The target is a eumetazoan nucleoside diphosphate kinase, or possibly one domain of it.

Target sequence: MSKDERTFLMIKPDAVHRGLIADIIKRFEQKGFKLVAMKFVKASEELLKKHYEELAKKPFYNGLVKYMGSGPVVAMVWEGQGAVLTCRAILGETDPAKSKPGTVRGDFSIHIGRNICHGSDSVDTANREIKLWFKDEELVDWEPEMAKWIYE

Starting minibinder sequence: GADEDAERRMAELLSDMAAAIKAQEPRLFRLFIEAMARIYRERGLPVEQDEDGFLLLPVRGMEEAFDEAYDEAEAELNS

All structures and binding effects described here come from computational prediction, not from experiment.

The first trial makes the substitution A20L in the binder's first helix, where alanine touches target L64 and Y67. The variant is expected to be a stronger binder and becomes the template, the design on which trials build until a better one replaces it. Leucine also reaches target F60 and G63, plausibly covering more of this hydrophobic patch. The pose shifts and distant charge pairs rearrange, however, so the gain may not be local.

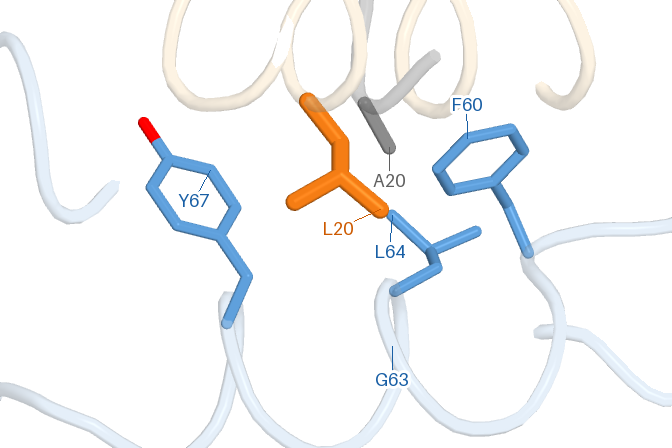
A20L beside target F60, G63, L64 and Y67, with the old side chain in gray, the new one in orange and target residues in blue. Each close-up shows one of several predicted models, with close polar atoms joined by dashes; the description keeps to bonds found in a majority of the models.

Trial 2 introduces E63I in the binder's third helix, where glutamate forms a salt bridge with target K58. The predicted effect is negative, and the template stands. Isoleucine makes no lasting contact with the target, suggesting that the acid is useful as a partner for the lysine's positive charge.

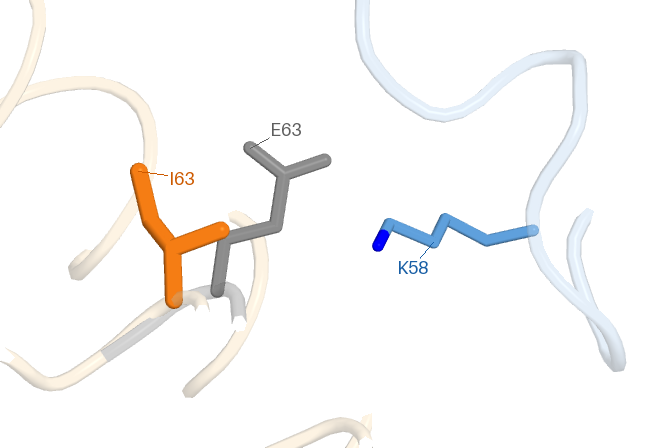
E63I with target K58.

In trial 3, I21Y replaces a first-helix isoleucine that rests against target F60. This design is expected to be a much weaker binder and is dropped. No reliable pose emerges, so the cause is uncertain, but a long, rigid ring with a polar tip may not fit where the compact isoleucine sits.

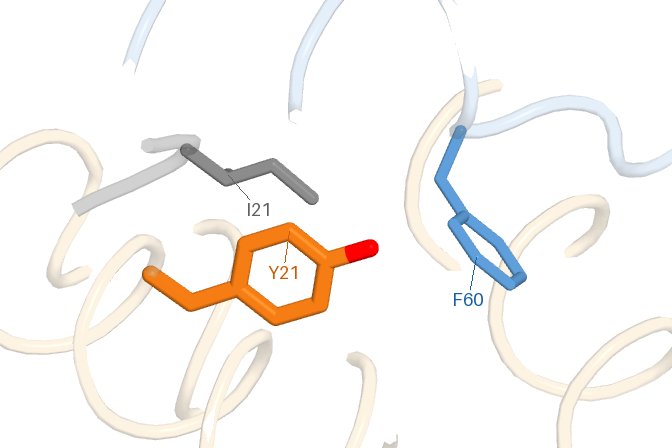
I21Y with target F60.

Trial 4 combines L55E and L56F. Binder L55, in a loop, shares a backbone hydrogen bond with target I112, while binder L56, on a strand, lies along target S109, I110 and H111. The predicted effect is negative, and neither is kept. In a shifted pose, the glutamate pairs with target K98 but approaches the like-charged D95, and the phenylalanine only grazes target I112. Losing the backbone bond and the strand's packing probably outweighs the new salt bridge, though either substitution could be responsible.

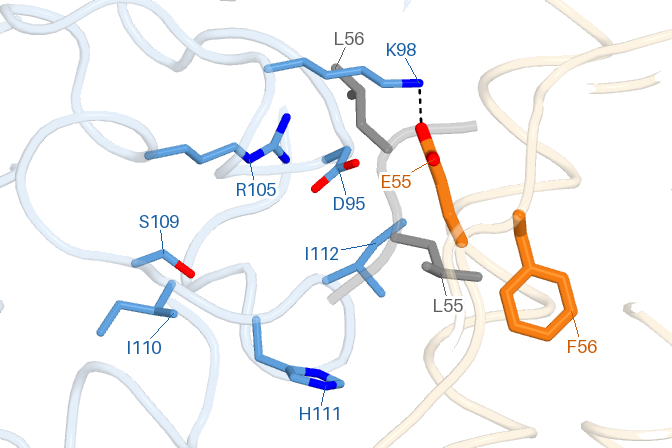
L55E and L56F with target D95, K98 and S109 through I112.

Trial 5 tests S15G in the first helix. The serine touches target I112 and hydrogen-bonds to the backbone of target H111 and G113. A weaker binder is expected, so serine stays. Glycine merely brushes target I112 and G113. It has no hydroxyl to offer the loop's backbone, and its flexibility may also loosen the helix.

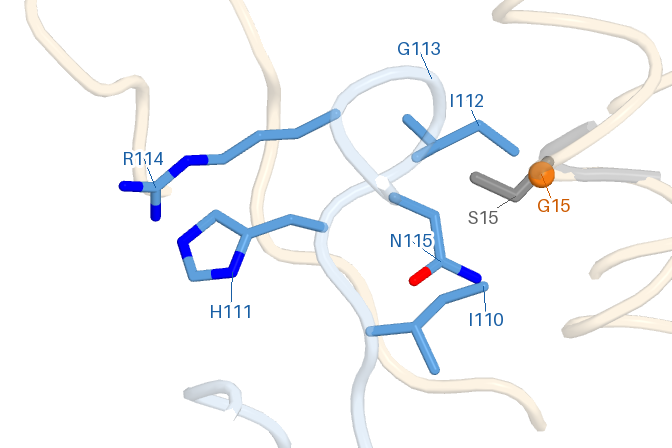
S15G with the target segment I110 through N115.

Trial 6 lengthens a first-helix acid with D16E. The aspartate forms a salt bridge with target K12 and a hydrogen bond with target Y52. The predicted effect is negative, and the template is unchanged. Glutamate still bonds to target Y52 and adds target H118, but loses the lysine. The site appears to need the charge at the distance that aspartate's shorter side chain provides.

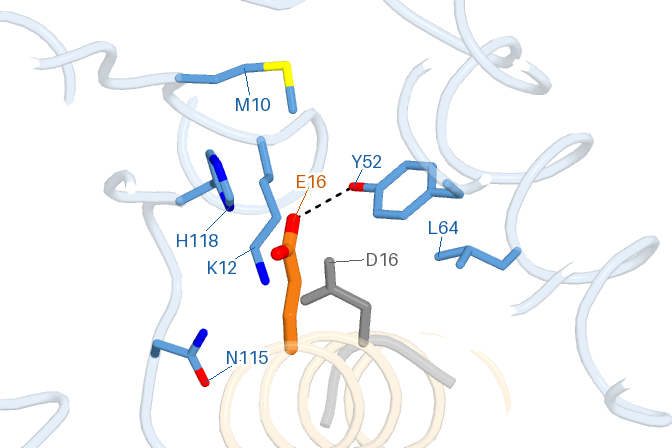
D16E with target K12, Y52, N115 and H118.

The substitution in trial 7 is L13E, at a first-helix leucine nestled against target Y52, E54 and L55. The variant is expected to be a far weaker binder and is discarded. It has no dependable pose. A likely explanation is that it trades hydrophobic packing for a partly buried negative charge next to the target's own E54.

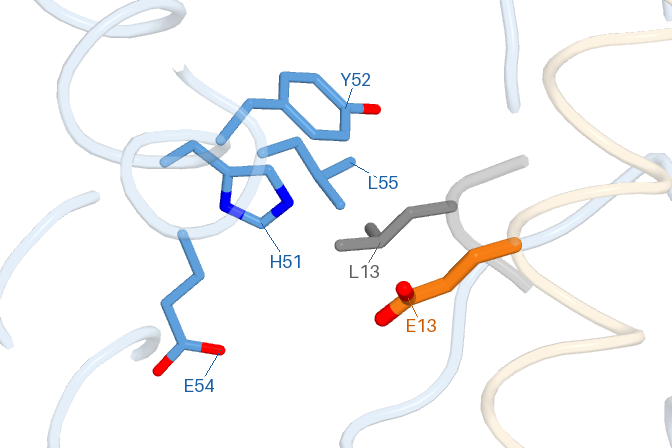
L13E with target H51, Y52, E54 and L55.

Trial 8 pairs M17F with R60H. Binder M17, in the first helix, spans target L55, K58, P59 and F60, while the binder's loop residue R60 forms a salt bridge with target D107. Together they have a negative predicted effect and are set aside. Phenylalanine touches only target F60 and L64, and histidine hydrogen-bonds to target R105 in place of the old charge pair. The cost could lie in losing methionine's adaptable shape, the salt bridge, or both.

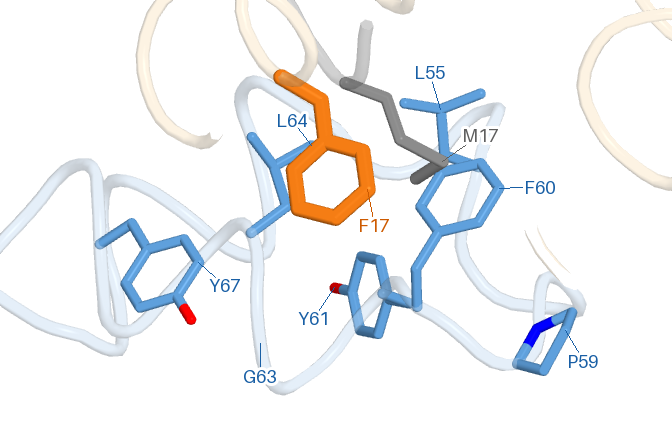
M17F with target L55, P59, F60 and L64.

Trial 9 makes R9A in the first helix. The arginine forms salt bridges with target E54 and E129 and a hydrogen bond to the backbone of target H51, although it also lies near the positive target R128. The predicted effect is strongly negative, and arginine is retained. Alanine just skims target D121. A long, basic side chain evidently suits this acidic area despite the neighboring positive charge.

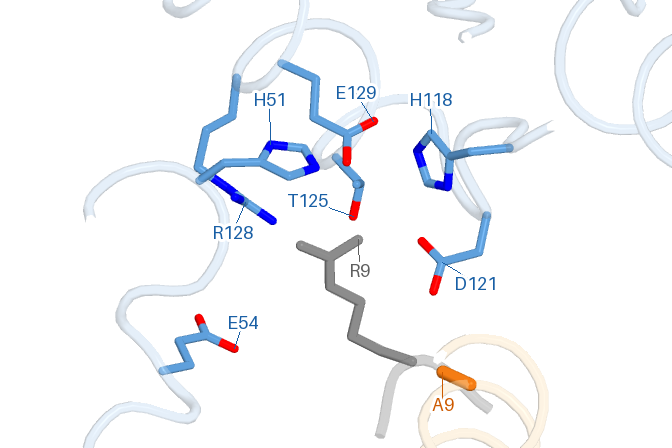
R9A with target H51, E54, D121, R128 and E129.

In trial 10, L56A shortens the binder's strand leucine that lies along target S109, I110 and H111. Predicted binding is essentially unchanged, and the template keeps leucine. Alanine retains only the contact with target H111, so the leucine's further reach seems to add little. Lost side-chain packing here is therefore an unlikely explanation for trial 4 by itself.

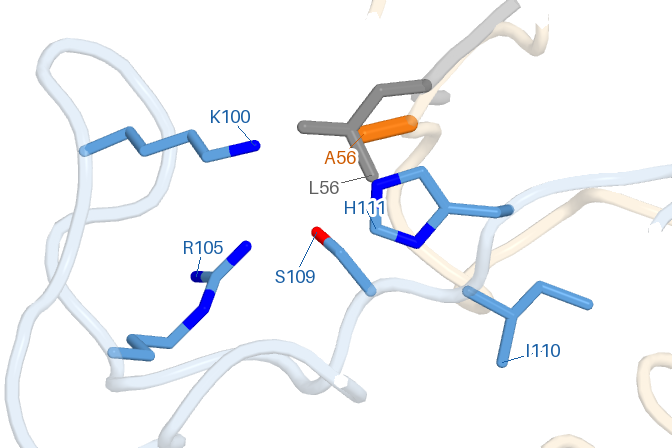
L56A with target S109, I110 and H111.

Trial 11 joins F54M and Y70F. The binder's loop residue F54 touches target H111, G113 and R114, and its Y70, in the third helix, leans on target P59 and F60. The predicted effect is neutral, and the pair is not adopted. Methionine keeps only target G113, while phenylalanine preserves the tyrosine's contacts. Unless opposing effects cancel, neither the ring at binder position 54 nor the hydroxyl at 70 appears essential.

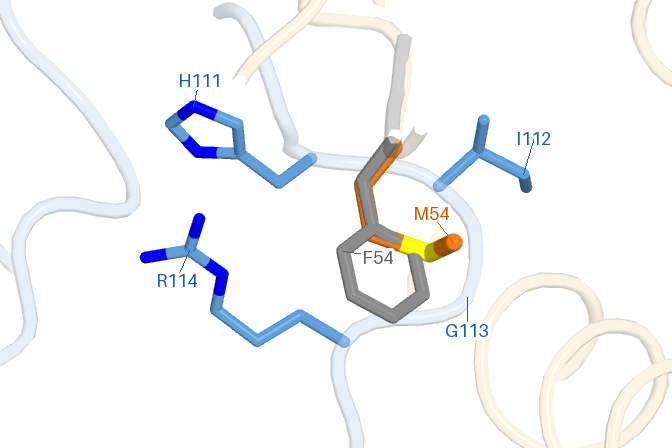
F54M with target H111 through R114.

Trial 12 alters two binder loop residues with L45Y and V59K. The leucine has no persistent target contact, whereas the valine lies against target F108, S109 and I110 and shares a backbone hydrogen bond with F108. The result is expected to be a stronger binder, and both substitutions enter the template. Tyrosine reaches target K100 and T103. Lysine keeps the backbone bond and adds a salt bridge with target D121, though it comes near target R88. The wider contact surface and the new charge pair could each contribute.

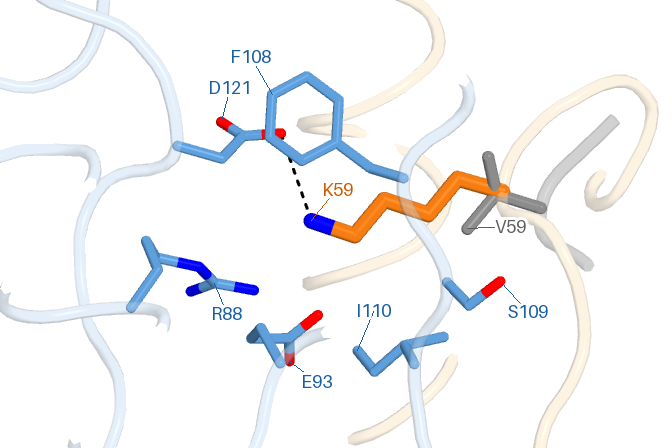
V59K with target R88, F108, S109, I110 and D121.

Trial 13 tests L56T at the binder's strand leucine, which now touches target K100 as well as S109 through H111. The predicted effect is negative, so leucine remains. Threonine makes only a hydrogen bond to target H111, and binder Y45 loses touch with target T103. Since alanine is tolerated on the earlier template, threonine's polarity or branching is a likelier cause than its small size.

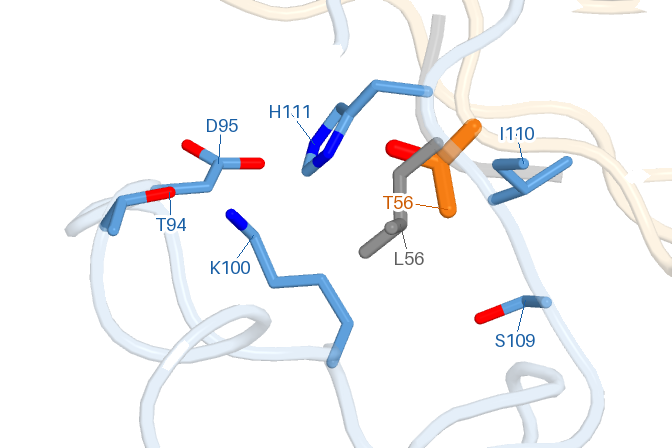
L56T with target K100, S109, I110 and H111.

Trial 14 brings together L14R and Y70E. Binder L14, in the first helix, contacts target L55, and binder Y70 covers target P59 and F60. A much weaker binder is expected, and both are rejected. The model finds no trustworthy pose. Each substitution puts a charge against a nonpolar surface, which is probably costly, but their shares cannot be separated.

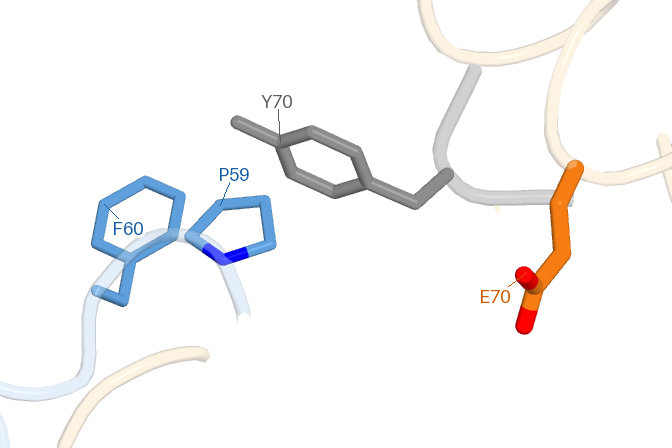
Y70E, overlaid on the template's pose, with target P59 and F60.

Trial 15 takes L55E alone, at the binder loop residue whose backbone bonds to target I112. Its predicted effect is negative, and it is not carried forward. The backbone bond survives, while elsewhere binder D52 gains a salt bridge with target R114 and binder Y45 loses target T103. These contacts do not readily explain the result, but glutamate here may account for part of the decline in trial 4.

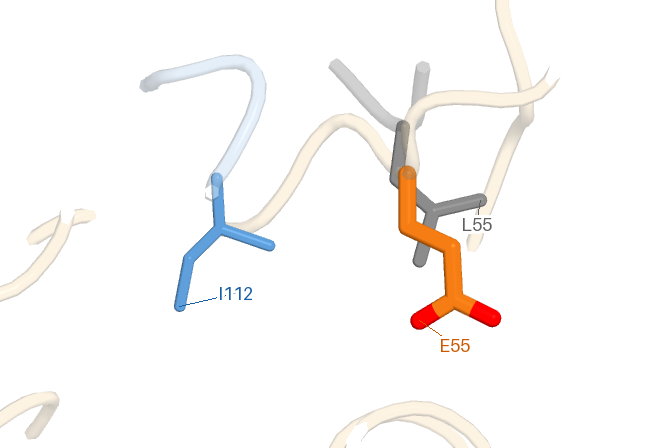
L55E with target I112.

In trial 16, P46E replaces a binder loop proline that rests on target P101. The variant is expected to be a stronger binder and becomes the template. Glutamate itself scarcely reaches target V104, but neighboring binder Y45 now lies against that residue and hydrogen-bonds to target D107. Removing proline's backbone constraint may let the loop place the tyrosine better.

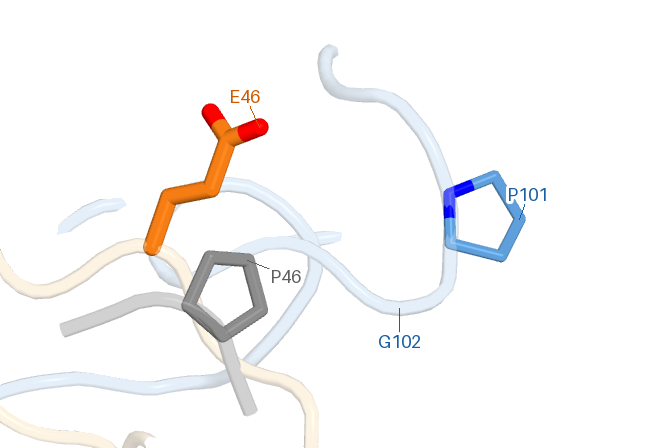
P46E with target P101 and G102.

Trial 17 makes R8L and L20A, both in the first helix. The arginine touches target F108 and D121, and the leucine covers target F60, G63, L64 and Y67. The predicted effect is positive, and the template takes both. Leucine at binder position 8 keeps target F108, a natural partner for a nonpolar side chain, while binder R9 gains a salt bridge with target D121. The restored alanine still contacts target F60, L64 and Y67. Neither substitution can be credited alone, but the extra bulk introduced in trial 1 seems dispensable in this setting.

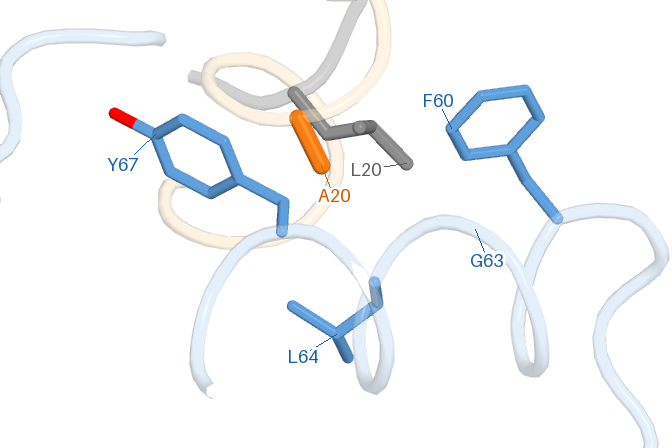
L20A with target F60, G63, L64 and Y67.

Trial 18 combines P58Y and K59V. The binder's strand proline lightly touches target F108 and S109. Binder K59 runs along target D107 through I110, hydrogen-bonding to the backbone of D107 and F108, and no longer pairs with target D121. This design is expected to be a far weaker binder and is abandoned. It yields no credible pose. Valine is accommodated in earlier templates, so suspicion falls on the bulky tyrosine, though the trial does not isolate it.

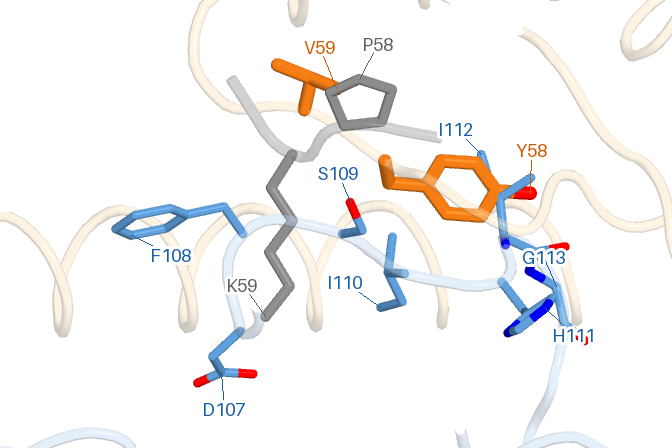
P58Y and K59V, overlaid on the template's pose, with target D107 through G113.

Trial 19 changes first-helix neighbors with S15H and D16N. The serine sits against target I110 and I112 and bonds to the backbone of target G113, while the aspartate engages target K12 and Y52. The predicted effect is sharply negative, and the template stands. With no reliable pose to inspect, one can only infer that histidine crowds the target loop, that neutral asparagine forfeits the salt bridge, or both.

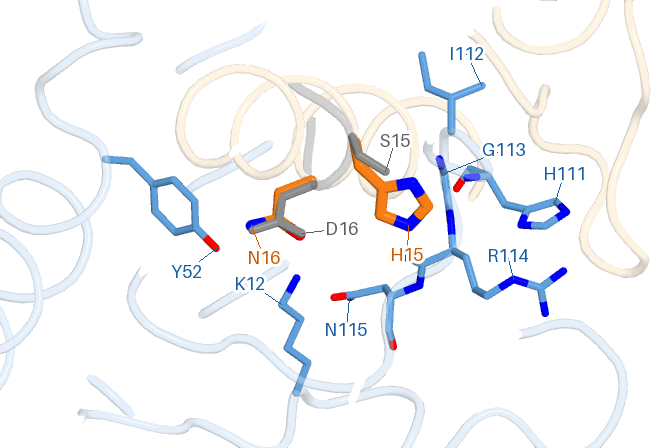
S15H and D16N, overlaid on the template's pose, with target K12, Y52 and H111 through N115.

The best design is the template from trial 17, which differs from the start by R8L, L45Y, P46E and V59K. It is expected to be a much stronger binder than the starting design, and its interface is modelled with confidence.

Final sequence: GADEDAELRMAELLSDMAAAIKAQEPRLFRLFIEAMARIYRERGYEVEQDEDGFLLLPKRGMEEAFDEAYDEAEAELNS

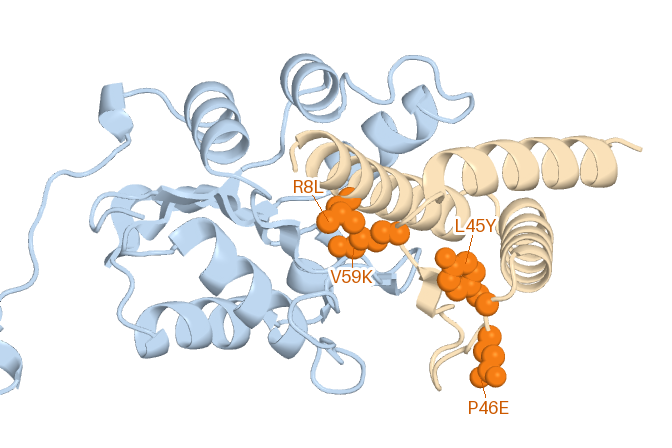
The whole final complex, with the target in pale blue, the binder in pale orange and side chains that differ from the start as orange spheres.

The predictions favor a binder whose first helix matches nonpolar and charged surfaces closely. Binder L13, M17 and I21 supply aliphatic or flexible nonpolar side chains to the target surface formed by Y52, L55 and F60, supported by binder L14 and an aromatic ring at 70. Binder position 20 accommodates alanine or leucine. The polar anchors are binder R9 among the target's acids, a small hydroxyl at 15 for the backbone around target G113, a short acid at 16 for target K12 and Y52, and an acid at 63 for target K58.

Along target F108 through I112, the predictions favor preserving the backbone hydrogen bonds from binder positions 55, 57 and 59, with leucine at 55, leucine or alanine at 56 and proline retained at 58. Glutamate at binder position 46 is favored, while Y45, K59 and L8 have support only as parts of paired substitutions. The predictions argue against charges on the nonpolar contacts, tyrosine at binder position 21, threonine at 56, and removing or lengthening the side chains that anchor the polar sites.